The target was chorismate mutase from Candidatus Marinimicrobia, an enzyme that converts chorismate to prephenate on the route to aromatic amino acids. The chain shown may be one domain of the full protein.

Target sequence: MDRIKEIRKAIDSIDTDLLKLLNDRAQLAIELGEIKNELGLAIYDPTREREIIKMMLSKNDGPLDNQAVVGLFQRIIDESRRVEKFSVSSDKNITAKNKQRESK

The site was built from helices and had a mixed surface. L19, L21, L28, I30, V83 and F86 offered greasy patches, while D24, E31, E34, E38 and D91 gave it a marked negative charge. T16, K20, N23 and Q27 added polar ground between them.

The binder was an antibody Fv, a heavy and a light variable domain. Residues are numbered sequentially along each chain, not by an antibody scheme.

Starting binder, heavy then light: VH: EVKLVESGGGLVQPGGSLKLSCATSGFDFGFHTMYWVRQNSEKRLEWVAFIMASGYVKFYADIVKGRFTISRDNAKNTLYLQMSRLKSEDTAMYYCTRFQLKLDPGLGVISRLPDWGQGTLVTVSA VL: DIQMTQTTSSLSASLGDRVTISCRASQDIKKSLNWYQQKPDGTVKLLIFYSNKLKSGVPSRFSGSGSGTDYSLTISNLEQEDIATYFCQQARSFSTTFGGGTKLEIL

In the starting design, the heavy chain did most of the work. F31 lay against T16, L19 and K20, and T33 hydrogen-bonded to Q27. M52 covered D24, Q27 and L28, with V57 and F59 also on L28. S54 touched K20 and L21 and hydrogen-bonded to D24 through both backbone and side chain, while the backbone of A53 also bonded to D24. L101, L103 and V109 reached I30, the last two also F86, and L103 V83 as well. From the light chain, R92 formed a salt bridge with E38, and F94 sat against Q27, I30 and E31.

Structures and outcomes alike were computed, and no experiment has tested them. Each mutant below was compared with the current lead, the best design up to that point.

## Trial 1: light K30S

Light K30S ranked about the same as the current lead, which stayed in place. K30, in the first light loop, had only grazed N37 of the target. S30 made equally slight contact, now with S90 and D91. With so little contact on either side of the change, a small difference was perhaps to be expected.

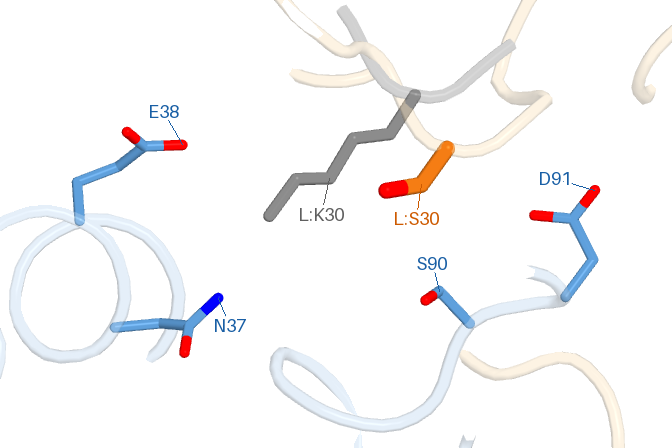
Light K30S, with the old side chain in gray, the new one in orange and target residues N37, E38, S90 and D91 in blue. Here and below, any dashes link polar atoms that lie close in one sampled model; the discussion ignores those that don't recur across predictions.

## Trial 2: heavy S54M + light F94I

The mutant with heavy S54M and light F94I showed no clear change in predicted affinity, so it was not carried forward. Heavy M54 gave up the side-chain hydrogen bond to D24 but kept the backbone one, and it touched D17 as well as K20 and L21. Light I94 kept E31 but lost Q27 and I30, while heavy F99 picked up contact with Q27. Gains and losses may have roughly cancelled, though the pair cannot show what either change did alone.

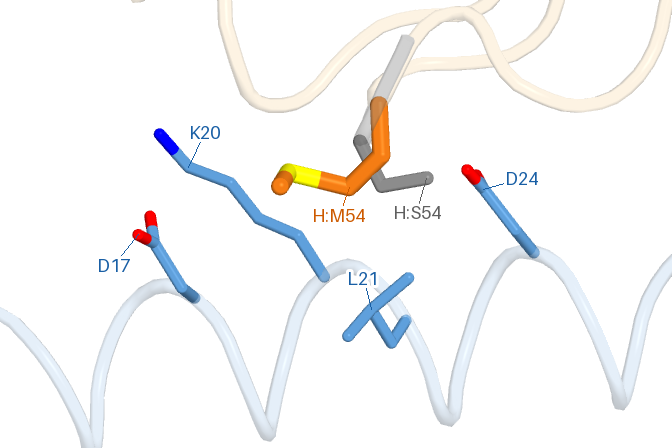
Heavy S54M beside target residues D17, K20, L21 and D24.

## Trial 3: heavy G108R + light R92F

Together, heavy G108R and light R92F ranked worse, and the current lead was kept. G108, in the third heavy loop, had made only slight contact with F86, whereas light R92 held a salt bridge with E38. The mutant's predicted placement was too uncertain for its new contacts to be read. Phenylalanine carries no charge and so could not replace that salt bridge, a likely part of the loss, but the arginine at 108 may have contributed too.

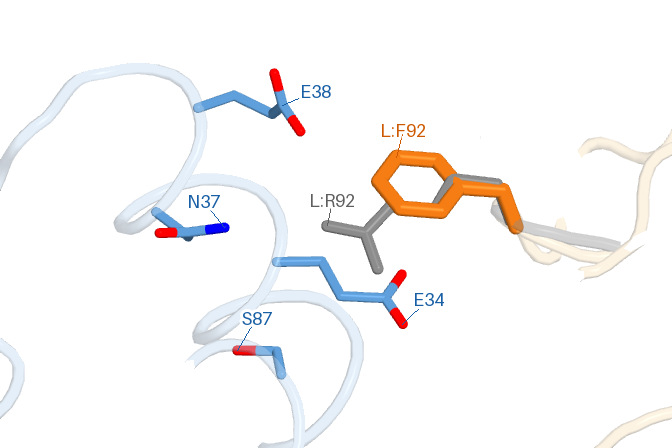
Light R92F, with the mutant laid onto the earlier design's pose and target residues E34, N37, E38 and S87 shown.

## Trial 4: heavy L101G + light F94L

Heavy L101G with light F94L was predicted to weaken binding by a large margin, and the mutant was dropped. Heavy L101 had rested on I30, and light F94 on Q27, I30 and E31. Again the mutant could not be placed reliably, so its own contacts are unknown. Glycine has no side chain with which to cover I30, which probably hurt, but the two changes were not separated.

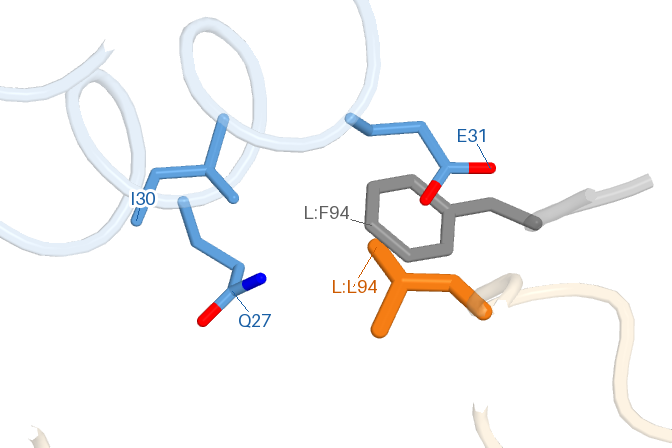
Light F94L beside target residues Q27, I30 and E31.

## Trial 5: heavy A53Y + light S32R

With heavy A53Y and light S32R, predicted affinity was higher, and this mutant became the current lead. Heavy A53 had offered only its backbone hydrogen bond to D24. Y53 kept that bond and added contacts with K20, N23 and Q27. Light S32 had no steady partner on the target, but R32 formed a salt bridge with E34, and neighboring R92 gained one there too. The loss was small: S54 no longer touched K20. Added positive charge facing an acidic helix plausibly helped, as may the larger side chain at 53, but the credit cannot be divided.

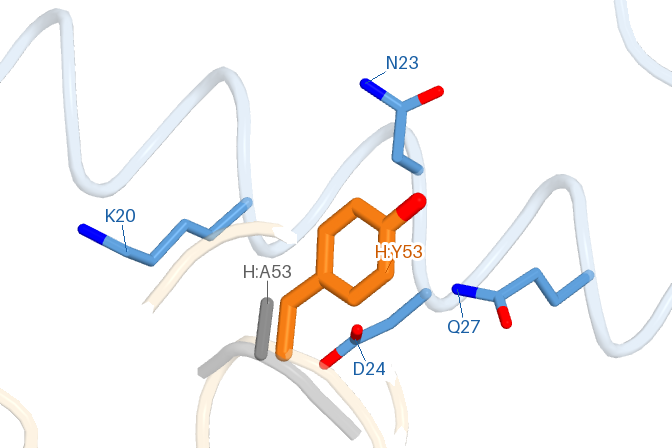
Heavy A53Y beside target residues K20, N23, D24 and Q27.

## Trial 6: heavy G30R + heavy Y56G

Heavy G30R with heavy Y56G ranked worse than the current lead, which was retained. R30 reached T16, where G30 had only brushed K20. At 56, tyrosine had covered L21, and glycine left no steady contact. S54 also let go of L21, and Y53 exchanged Q27 for D24, although L101 gained Q27. Uncovering greasy L21 is a reasonable explanation, but the new arginine at 30 cannot be cleared of blame.

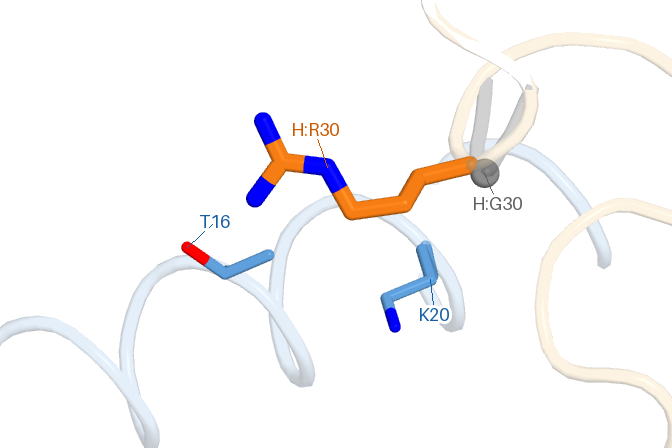
Heavy G30R, with the old binder laid onto the new pose and target residues T16 and K20 shown.

## Trial 7: heavy M52N

Heavy M52N, a single change, caused a large drop in predicted affinity and was not kept. M52, in the second heavy loop, had spread over D24, Q27 and L28. With N52 the complex could no longer be placed with confidence, so no replacement contacts can be described. Asparagine is shorter and more polar, which probably made it a poor substitute against L28.

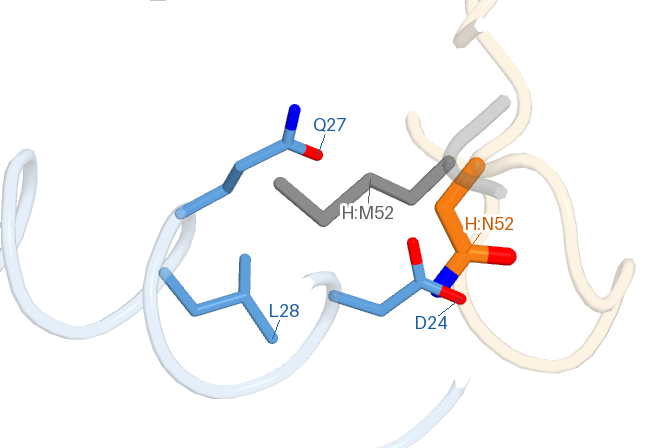
Heavy M52N beside target residues D24, Q27 and L28.

## Trial 8: heavy Y53Q

Heavy Y53Q ranked better and replaced the current lead. Q53 kept the backbone hydrogen bond to D24 and its contacts with K20 and N23, and added a hydrogen bond to N23. It gave up the tyrosine's contact with the target's Q27. Elsewhere, heavy S54 regained K20, heavy L101 reached the target's Q27, and light R92 bridged to E38 as well as E34, while the light chain's own Q27 lost a hydrogen bond to E38. Here the change stood alone, so the gain belonged to it: a polar side chain seemed to suit this polar patch better than an aromatic one.

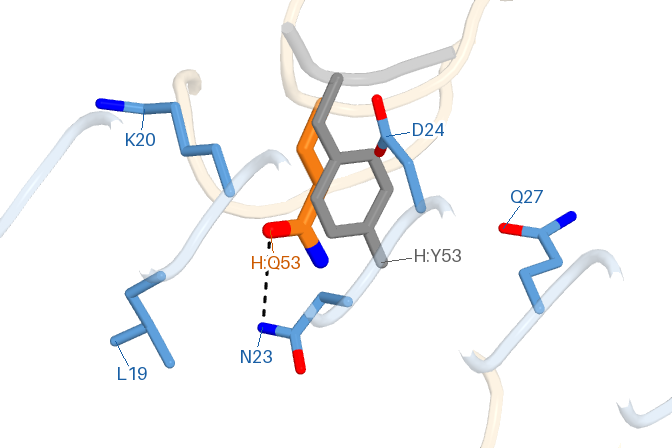
Heavy Y53Q beside target residues L19, K20, N23, D24 and Q27.

## Trial 9: heavy D104V

Heavy D104V left the predicted ranking about where it was, and the current lead stood. Residue 104, in the third heavy loop, made only slight contact with F86, as aspartate or as valine. Neither the charge nor its removal seemed to matter much here.

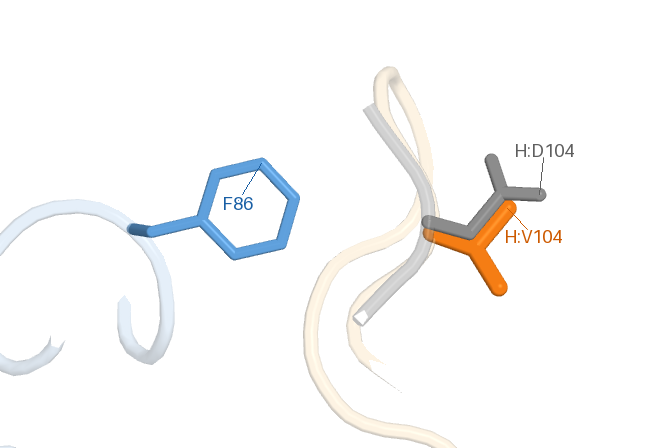
Heavy D104V beside target residue F86.

## Trial 10: heavy F31K + light K30H

The pair heavy F31K and light K30H was predicted to weaken binding, so neither change was carried forward. F31 had lain across T16, L19 and K20; K31 kept only a slight touch on K20. Light K30, by now in a salt bridge with D91, became H30, which hydrogen-bonded to E38 instead. Q53 lost its side-chain contacts with N23, and L103 lost V83, against scattered gains by G30, V57 and V109. Setting a lysine near the target's K20 brought like charges together, a plausible cost, but the light-chain change may have added its own.

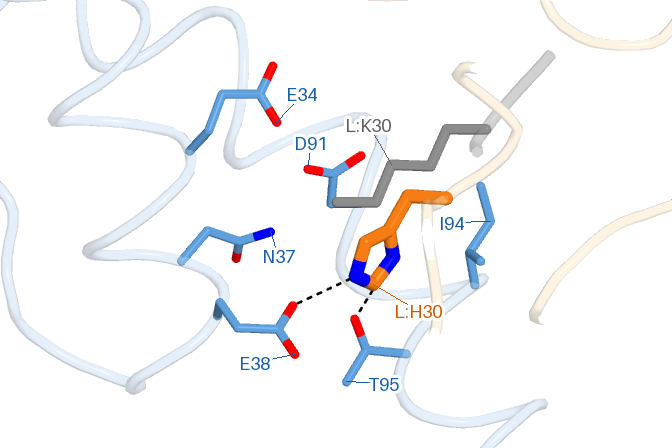
Light K30H beside target residues E34, N37, E38, D91, I94 and T95.

## Trial 11: heavy V57L + heavy L103S

Predicted affinity decreased with heavy V57L and heavy L103S, and the mutant was set aside. L57 held L28 and added D24, yet F59 lost its contact with L28 and S54 lost K20. L103 had filled in against I30, V83 and F86, and S103 reached only F86. Serine is small and polar, so it probably served this greasy patch poorly, though V57L was not tested by itself.

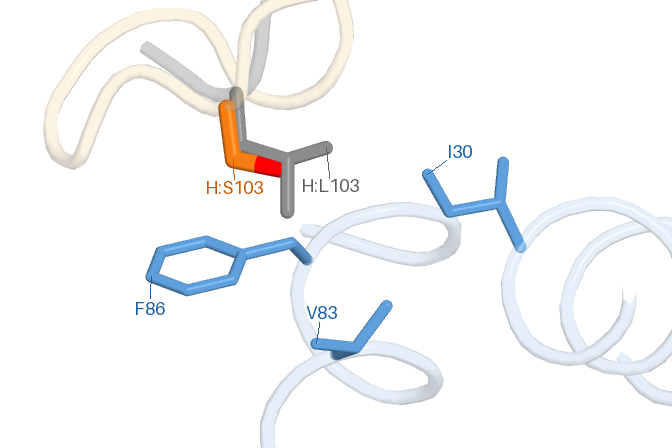
Heavy L103S beside target residues I30, V83 and F86.

## Trial 12: heavy L103K

Heavy L103K, on its own, ranked worse, leaving the current lead unchanged. K103 still touched F86 but lost I30 and V83. V57 gained D24, while light R32 lost its salt bridge with E34. A charged side chain was likely a poor match for the hydrophobic I30 and V83.

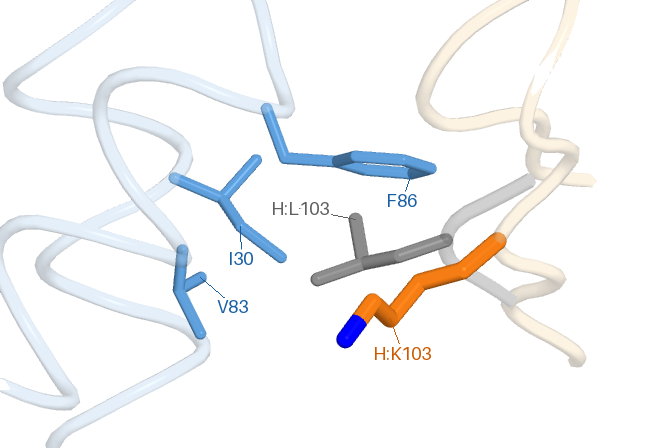
Heavy L103K beside target residues I30, V83 and F86.

## Trial 13: heavy D104F

Heavy D104F ranked far worse, and the current lead was kept. The whole predicted pose shifted. F104 had no steady contact with the target, L103 kept F86 but lost I30 and V83, and light R32 lost its bridge to E34. Phenylalanine is much bulkier than aspartate or valine, so size may have been the problem, but the contacts do not show how it moved the complex.

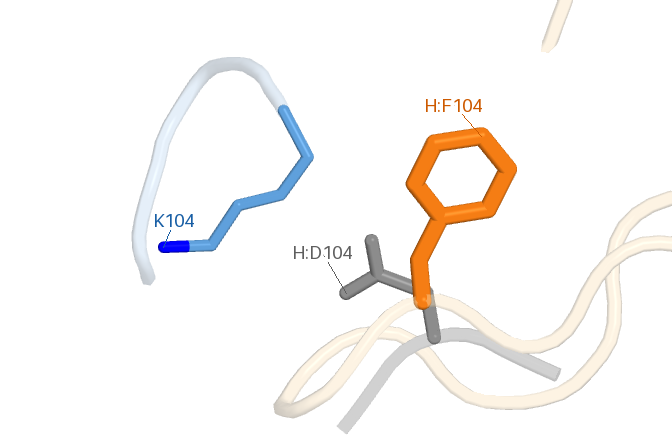
Heavy D104F, with the old binder laid onto the new pose and target residue K104 shown.

## Trial 14: light K53N + light F94L

Light K53N with light F94L was predicted to bind less strongly, and the current lead remained. Residue 53 had no steady target contact before or after. L94 kept Q27 and E31, with a backbone hydrogen bond to E31, but lost I30. Light Q27 and S93 gained hydrogen bonds to E38 and E31, while R92 lost its bridge to E38 and heavy L101 lost the target's Q27. Leucine's smaller, non-aromatic side chain may have covered the site less well, though K53N was changed alongside it.

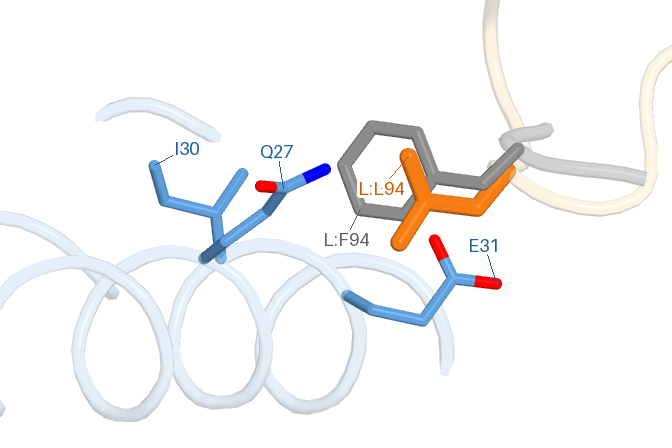
Light F94L beside target residues Q27, I30 and E31.

## Trial 15: heavy S54D + heavy G55D

Heavy S54D with heavy G55D gave a much lower predicted affinity, and the mutant was rejected. D54 kept the backbone hydrogen bond to D24 but lost the side-chain one, along with K20 and L21. D55 found no steady contact, where G55 had only grazed D24. Q53 lost N23, and L101 lost Q27. D54 now sat close to D24, so repulsion between like charges is the likeliest reason, with the share of each aspartate unresolved.

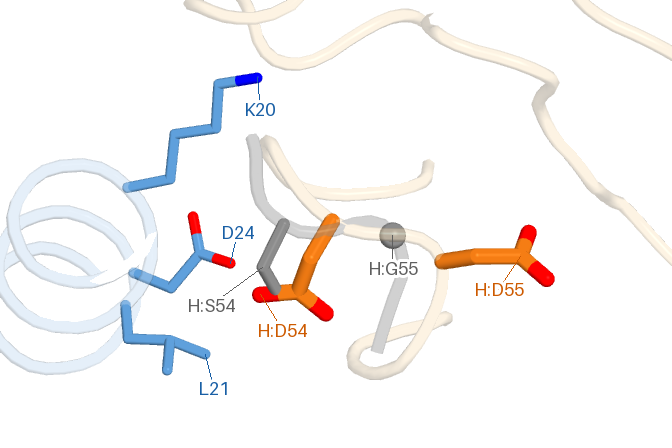
Heavy S54D and G55D beside target residues K20, L21 and D24.

## Trial 16: heavy L101F

Heavy L101F ranked worse than the current lead and was not adopted. F101 touched the same residues as L101, Q27 and I30. The losses lay elsewhere: F31 came off L19, and Q53 lost both its hydrogen bond to N23 and its contact there. The larger ring perhaps fitted less easily.

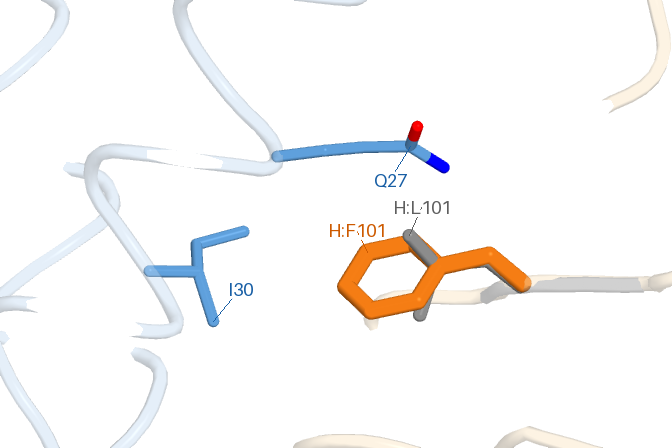
Heavy L101F, with the old binder laid onto the new pose and target residues Q27 and I30 shown.

## Trial 17: heavy Y56R + light D28P

Heavy Y56R and light D28P together were predicted to strengthen binding, and this mutant became the current lead. R56 rested on L21 just as Y56 had, and residue 28 had no steady contact in either form. The one new link was a salt bridge from light K30 to E34. Swapping an aspartate for a neutral proline removed a negative charge from a chain facing acidic residues, which may have helped, but the contacts do not settle which change mattered.

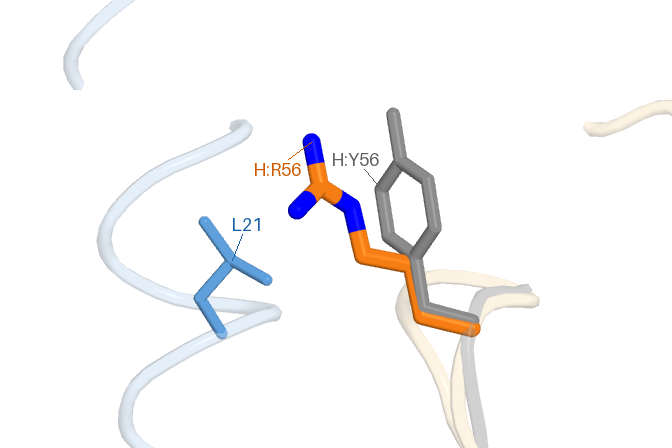
Heavy Y56R beside target residue L21.

## What this target wants from a binder

The last mutant was the overall best, and it ranked far better than the starting design. It carried heavy A53Q and Y56R with light D28P and S32R.

Final binder, heavy then light: VH: EVKLVESGGGLVQPGGSLKLSCATSGFDFGFHTMYWVRQNSEKRLEWVAFIMQSGRVKFYADIVKGRFTISRDNAKNTLYLQMSRLKSEDTAMYYCTRFQLKLDPGLGVISRLPDWGQGTLVTVSA VL: DIQMTQTTSSLSASLGDRVTISCRASQPIKKRLNWYQQKPDGTVKLLIFYSNKLKSGVPSRFSGSGSGTDYSLTISNLEQEDIATYFCQQARSFSTTFGGGTKLEIL

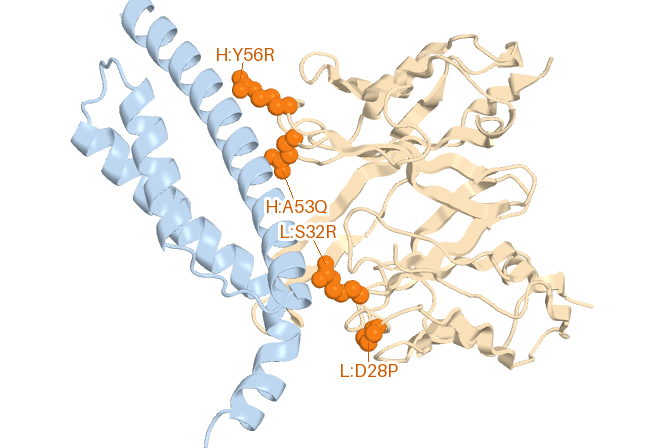
The whole final complex, with the target in pale blue, the binder in pale orange and the side chains that differ from the start as orange spheres.

The predictions favored a greasy heavy-chain core. Position 52 wanted methionine over asparagine, and 103 wanted leucine over lysine, with serine also failing in a pair. At 101, leucine did better than phenylalanine, and glycine failed in company, so both coverage and fit seemed to count. F31 was best left alone, though its only replacement, lysine, was tested alongside another change.

Around D24 and N23, the favored side chains were small or polar. Glutamine beat tyrosine at 53. Serine served well at 54, where methionine was tolerated in a pair but aspartate, beside a second aspartate, did badly. At 56, tyrosine or arginine covered L21, and glycine looked poor, with the usual doubt about paired changes.

From the light chain, the predictions favored positive charge toward E34, E38 and D91, supplied by K30, R32 and R92. The support is suggestive: R32 arrived with another change, R92 was replaced only in a pair, and K30S made little difference early on. F94 looked worth keeping, since leucine fared worse in two pairs, although isoleucine held level in another.

What to avoid, then, is negative charge near D24, polar or charged side chains against I30 and V83, and a bulky aromatic at heavy 104, where aspartate and valine did equally well.